Student: The target is Protein BOLA2 from Embryophyta: MVTKEQVEASLTSKLKPIHLEVIDISGGCGSSFEVEVVSEQFEGKRLLERHRMVNAALEEEMKEIHALSIKKAQTPQQWKPPSQDSATLTKDA

The starting antibody Fv is: VH: QVQLVQSGAEVKKPGSSVKVSCKASGYTFGSNYVSWVRQAPGQGLEWMGRIFPSYGLTNYAQKFQGRVTITADKSTSTAYMELSSLRSEDTAVYYCARGLYYINPNNNEEYWGQGTTVTVSS VL: QSVLTQPPSASGTPGQRVTISCSGSSSKIALLDINWYQQLPGTAPKLLIYDNDERLRGVPDRFSGSKSGTSASLAISGLQSEDEADYYCAAWDVSAKEFVFGGGIKLTVL

The predicted pose of the binder on its target:
Amino acid sequence: MVTKEQVEASLTSKLKPIHLEVIDISGGCGSSFEVEVVSEQFEGKRLLERHRMVNAALEEEMKEIHALSIKKAQTPQQWKPPSQDSATLTKDA
Amino acid sequence: QVQLVQSGAEVKKPGSSVKVSCKASGYTFGSNYVSWVRQAPGQGLEWMGRIFPSYGLTNYAQKFQGRVTITADKSTSTAYMELSSLRSEDTAVYYCARGLYYINPNNNEEYWGQGTTVTVSS
Amino acid sequence: QSVLTQPPSASGTPGQRVTISCSGSSSKIALLDINWYQQLPGTAPKLLIYDNDERLRGVPDRFSGSKSGTSASLAISGLQSEDEADYYCAAWDVSAKEFVFGGGIKLTVL
Repeated sequence: MVTKEQVEASLTSKLKPIHLEVIDISGGCGSSFEVEVVSEQFEGKRLLERHRMVNAALEEEMKEIHALSIKKAQTPQQWKPPSQDSATLTKDA
Repeated sequence: QVQLVQSGAEVKKPGSSVKVSCKASGYTFGSNYVSWVRQAPGQGLEWMGRIFPSYGLTNYAQKFQGRVTITADKSTSTAYMELSSLRSEDTAVYYCARGLYYINPNNNEEYWGQGTTVTVSS
Repeated sequence: QSVLTQPPSASGTPGQRVTISCSGSSSKIALLDINWYQQLPGTAPKLLIYDNDERLRGVPDRFSGSKSGTSASLAISGLQSEDEADYYCAAWDVSAKEFVFGGGIKLTVL
């Protein structure tokens, strides 16, 4: 079974994301995952190529899992994080 | 010619706070993490936390959670680290750094500020 | 509890090869990409090796990194007196979402 930690480690190693969320959507069985990835490595890449990069980063895991849903594959410039979890959020000026 | 220039040395009393600045130049400030690392005299390196300045995304080491606040001002390209409730064991050199762990495929260089000595004494 | 553990010191003589180790608690190190830092006295740390074995541009090829399933190593061949420094392994701990340094190892060149 592929673990959430294995998926996180592979995406982190290959894509060096500034933001990564991995959710096991199979109830902890390790067969289906949803991912959000924000990486500078997506700069200059169209969405299809970004999805290919995510799949390539998980090539070994994909031999074992049934489904991968890529919810986000964005550059840092594209990404808008939720503001309410940032009690220490920086104000401009 | 990336530079990170930190504010000067500080002497503080126990129970007070310190705020160290780190002014960046030579790169796009808002789109790169800035980390803070400290080193007490004769001791190892301790990562304190980081900020991604464009939207204020922070991560704090568990050891410092609740005492450290890392902020950034994009208009001046300056990151700040504030440590509250100072104790004598907080005496250390405090560094800011860009690129700590975070390396992109076109630029794998890492840059550190010169360090800021903070002395906590009564 | 430290994620990365290093011995406190090591020594070598000029021209020799030394190996500096870094071990992880249980299986965590197998999931981590290890960086290596050099810190000369009175200076900020300098990145030498990233992603276990990739030398940063400008770092001499006498510095090399490796990782097995239970430990990581920095090898320094052709040891020089200016290699006397503190050396740290480091990694991003993905589950804790924090960067961690090993305790550091003081290398003395005799």

Tutor: Every structure, and every verdict on whether a mutation helps, harms or preserves binding, is computed rather than measured.

Student: Numbering each chain sequentially, what does P to Q at position 105 of VH do?

Tutor: It is predicted to be neutral. VH P105, in CDR-H3, rests against target Q41, while glutamine finds no lasting partner, so that contact seems dispensable. The starting design remains our reference.

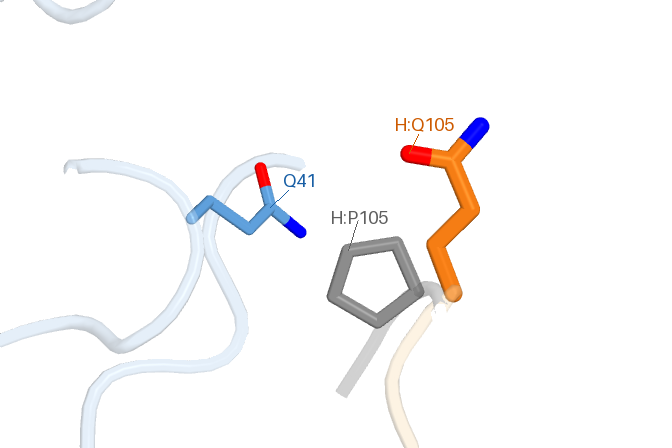
P to Q at VH position 105 beside target Q41, with the old side chain gray, the new one orange and target residues blue. Each close-up shows one of several predicted models, with close polar atoms joined by dashes; the text follows the consensus of the predictions, so the two can differ.

Student: What about S to N at position 31, Y to F at 55 and Y to F at 101, all in VH?

Tutor: Predicted affinity is about the same, so the reference stays. VH N31 grazes target E40, as serine does, and also Q77. VH F55 adds target W79 to its P81 contact, while VH F101 trades target T12 and K16 for P17. The pose shifts, and individual effects cannot be separated.

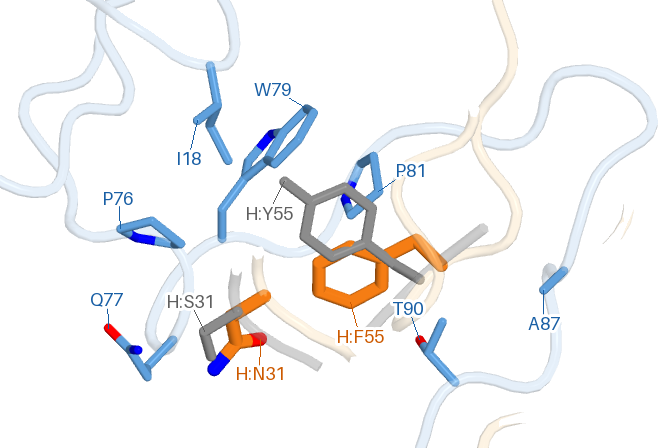
Y to F at VH position 55 and S to N at 31, with target residues including Q77, W79 and P81.

Student: And D to I at position 33 of VL?

Tutor: This mutant is expected to be a far weaker binder and is dropped. VL D33, in CDR-L1, hydrogen-bonds to target S13 and forms a salt bridge with target K16. Isoleucine can do neither, which may explain why no reliable pose emerges.

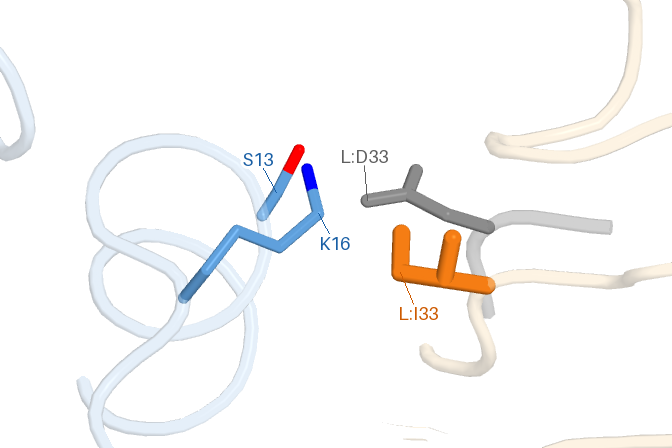
D to I at VL position 33, with target S13 and K16.

Student: How does L to I at position 31 of VL fare?

Tutor: Predicted affinity rises, making this the new reference. Leucine touches A9 on a target helix; isoleucine touches both A9 and E5. Branching nearer the backbone may fit that surface better. Elsewhere, VL K28 gains a salt bridge with target E5 and VL V94 meets target A9, although VL D93 now lies near the like-charged E5.

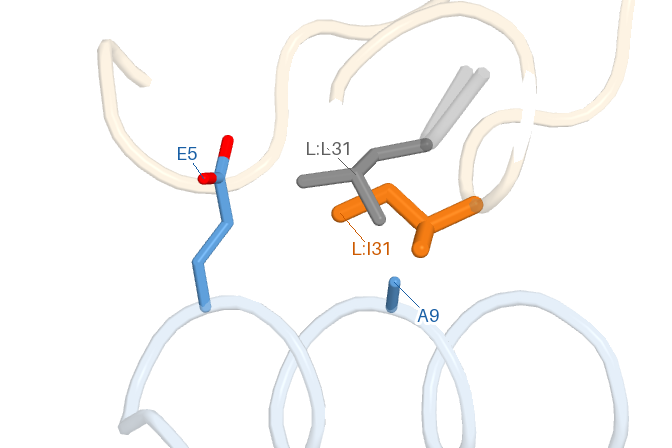
L to I at VL position 31, with target E5 and A9.

Student: What follows from Y to V at position 55 of VH?

Tutor: It is computed to be neutral and is not kept. This CDR-H2 tyrosine hydrogen-bonds to the backbone of target P76 and W79 and lies against W79 and P81. Valine only skims that patch. As the pose shifts, VH F52 reaches target P76 and VL K28 presses against target E5, perhaps compensating.

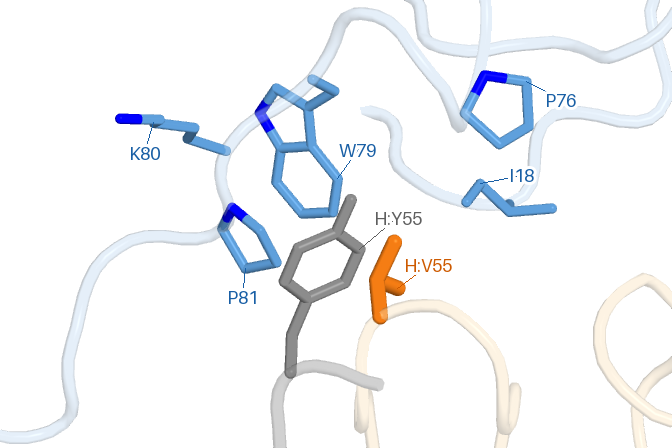
Y to V at VH position 55, with target I18, P76, W79, K80 and P81.

Student: Suppose I to E at position 103 and N to G at 104 of VH come with D to H at 93 of VL?

Tutor: Together they are expected to reduce affinity sharply, so the reference holds. There, VH I103 and N104 brush target K16 and E40 respectively, and VL D93 sits near target E5. The mutant cannot be placed reliably. An acid near target E40 or a floppier loop could be responsible, but no mutation is isolated.

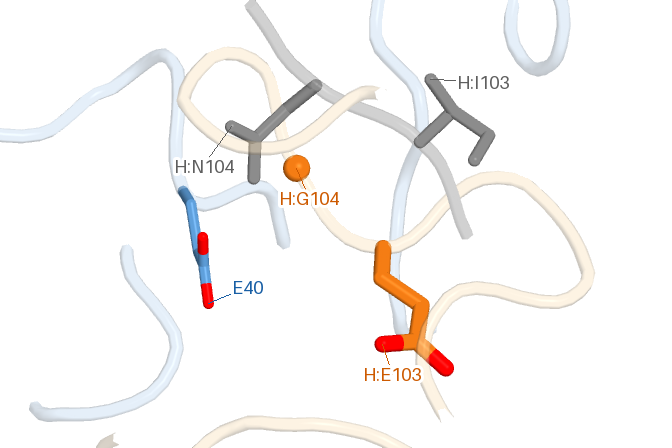
N to G at VH position 104 and I to E at 103, with target E40.

Student: What about S to N at position 54 of VH?

Tutor: Predicted affinity hardly moves, and serine stays. Neither side chain holds a contact with the target, which probably explains the indifference.

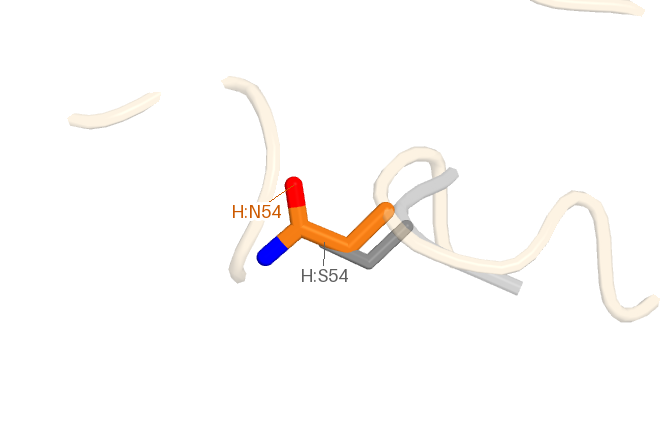
S to N at VH position 54, with no target residue close enough to draw.

Student: What does D to I at position 33 of VL do in the current reference?

Tutor: It is again predicted to be strongly deleterious and is discarded. Aspartate's polar links to target S13 and K16 are unavailable to isoleucine, and even with VL I31 present, the pose is uncertain.

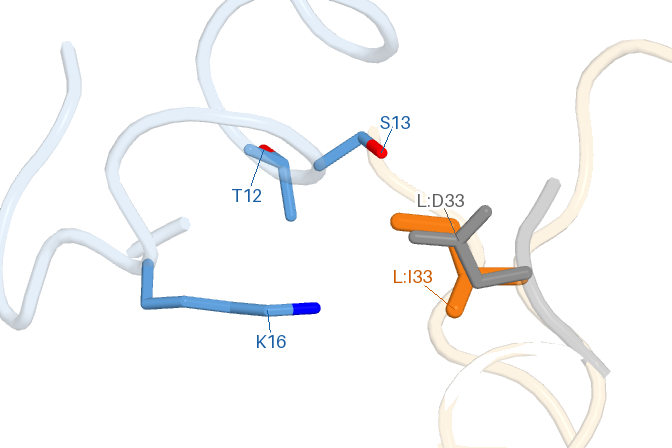
D to I at VL position 33, overlaid on the reference pose, with target T12, S13 and K16.

Student: And Y to V at position 55, G to I at 56 and L to F at 57 of VH?

Tutor: This mutant is expected to be a stronger binder and becomes the reference. In a shifted pose, VH V55 lacks tyrosine's backbone hydrogen bonds but still lies against target W79 and P81. VH F57 covers both, where leucine reaches only W79, and VH I56 grazes target Q84, where glycine has no stable contact. VL K97 gains a salt bridge with target E21, while VL S95 loses its hydrogen bond to target E5.

An aromatic ring plausibly suits a tryptophan and proline surface. Since VH V55 alone is predicted to be neutral, the gain seems to need at least one of the other mutations, but their shares are unknown.

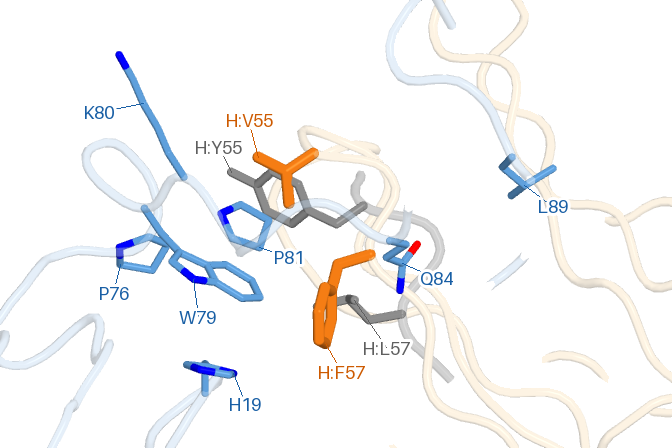
Y to V at VH position 55 and L to F at 57, with target residues including W79, P81 and Q84.

Student: How about V to Y at position 94 of VL?

Tutor: Predicted affinity falls steeply, so valine stays. This CDR-L3 residue nestles against E5, E8, A9 and T12 of the target helix. Tyrosine yields no trustworthy pose, probably because its ring is too large for that space.

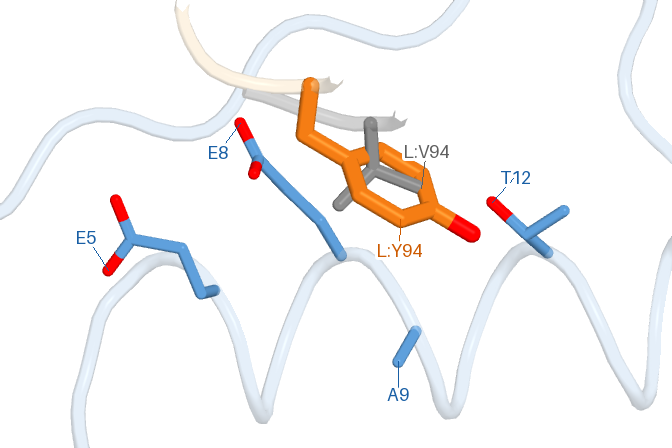
V to Y at VL position 94, with target E5, E8, A9 and T12.

Student: What happens with D to E at position 33 of VL?

Tutor: It is computed to be highly unfavorable and is not adopted. Glutamate keeps the hydrogen bond to target S13 but loses the packing there and the salt bridge with target K16. VL V94 also loses target A9, though VH T58 gains a hydrogen bond to target Q84. Charge alone seems insufficient: the extra methylene may misplace the carboxylate.

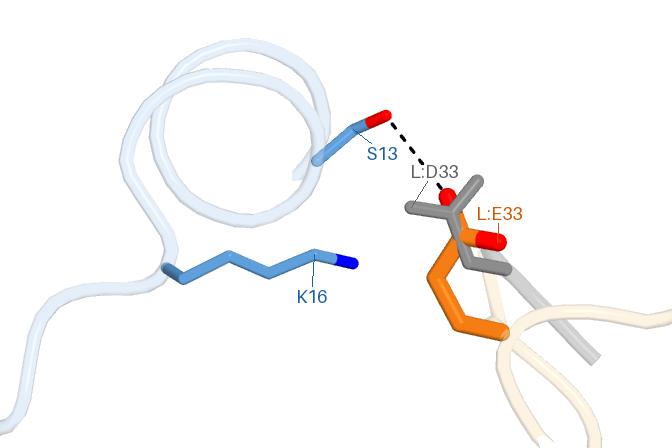
D to E at VL position 33, with target S13 and K16.

Student: And D to V at position 33 of VL?

Tutor: That mutant is expected to be a much weaker binder, leaving the reference unchanged. No dependable pose is found. Valine is close to aspartate in size but cannot bond with target S13 or K16, so the site apparently needs both short reach and an acidic group.

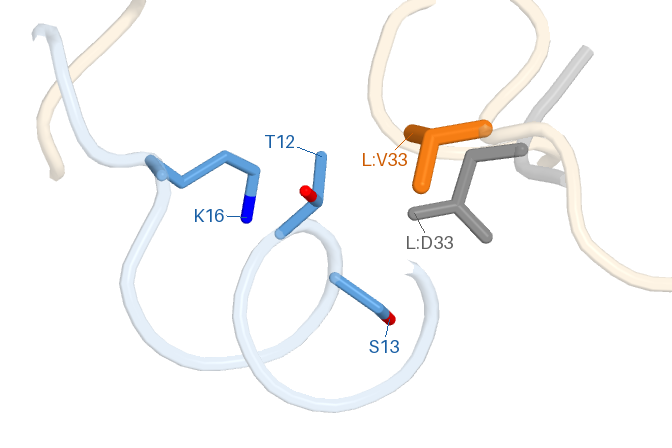
D to V at VL position 33, with target T12, S13 and K16.

Student: What does I to T at position 103 of VH do?

Tutor: It is expected to enhance affinity and joins the reference. Isoleucine merely brushes target K16, whereas threonine sits against target I18 and hydrogen-bonds to target E40. Its methyl and hydroxyl groups seem suited to these neighboring nonpolar and acidic residues. VH Y101 also gains packing with target K16 and P17, and VL S95 regains its bond to target E5, while VH F52 loses target W79.

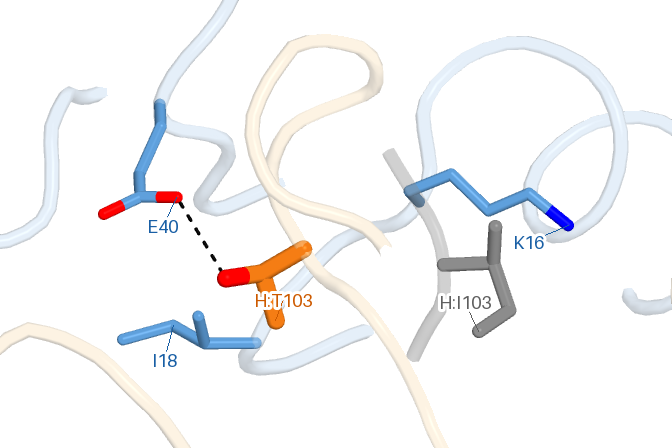
I to T at VH position 103, with the old binder overlaid on the new pose beside target K16, I18 and E40.

Student: What about F to L at position 52 and F to L at 57 of VH, plus I to Y at 31 of VL?

Tutor: The combination is predicted to be severely deleterious and is set aside. In the reference, VH F52 contacts target I18, VH F57 covers target W79 and P81, and VL I31 meets target E5 and A9. The mutant has no convincing pose. Lost aromatic packing or crowding at the helix could contribute, but the cause is unresolved.

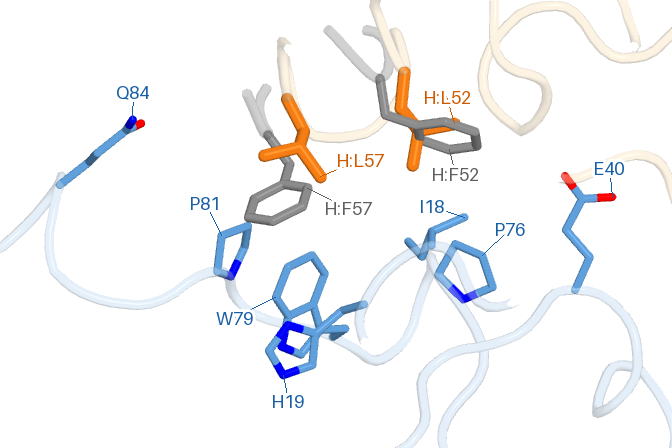
F to L at VH positions 52 and 57, with target residues including I18, W79 and P81.

Student: And Y to V at position 33 of VH?

Tutor: Predicted affinity falls greatly, so tyrosine is retained. From CDR-H1 it lies against target I18 and hydrogen-bonds to that residue's backbone. Valine, shorter and lacking a hydroxyl, makes no lasting contact. The pose shifts: VH Y101 loses target P17, VH Y102 loses target K16, and VL S95 loses its bond to target E5, though VL V94 gains contact with E5. This suggests tyrosine anchors the wider interface.

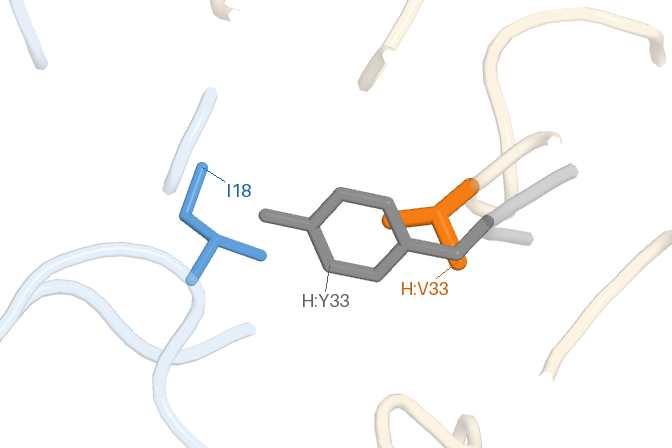
Y to V at VH position 33, with target I18.

Student: Which design is best overall?

Tutor: The one carrying VL I31 with VH V55, I56, F57 and T103. Its interface is confidently modelled, and it is expected to be a far stronger binder than the start: VH: QVQLVQSGAEVKKPGSSVKVSCKASGYTFGSNYVSWVRQAPGQGLEWMGRIFPSVIFTNYAQKFQGRVTITADKSTSTAYMELSSLRSEDTAVYYCARGLYYTNPNNNEEYWGQGTTVTVSS VL: QSVLTQPPSASGTPGQRVTISCSGSSSKIAILDINWYQQLPGTAPKLLIYDNDERLRGVPDRFSGSKSGTSASLAISGLQSEDEADYYCAAWDVSAKEFVFGGGIKLTVL

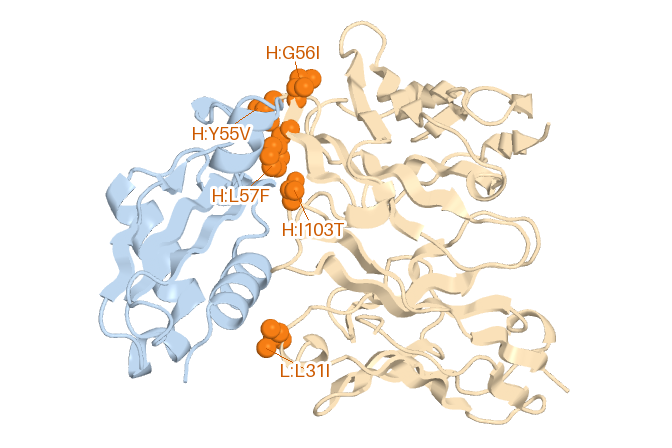
The final complex, with the target pale blue, the binder pale orange and side chains that differ from the start as orange spheres.

Student: What does this target want from a binder?

Tutor: The predictions favor aspartate at VL 33 for target S13 and K16, and tyrosine at VH 33 for target I18. They favor compact, branched hydrophobic residues at VL 31 and 94 against the target helix, and threonine at VH 103 between target I18 and E40. Over target W79 and P81, they prefer the hydrophobic set of VH V55, I56 and F57.

They disfavor lengthening VL D33 or making it nonpolar, putting a bulky ring at VL 94, and shrinking VH Y33. The mutations at VH 54 and 105 make little predicted difference.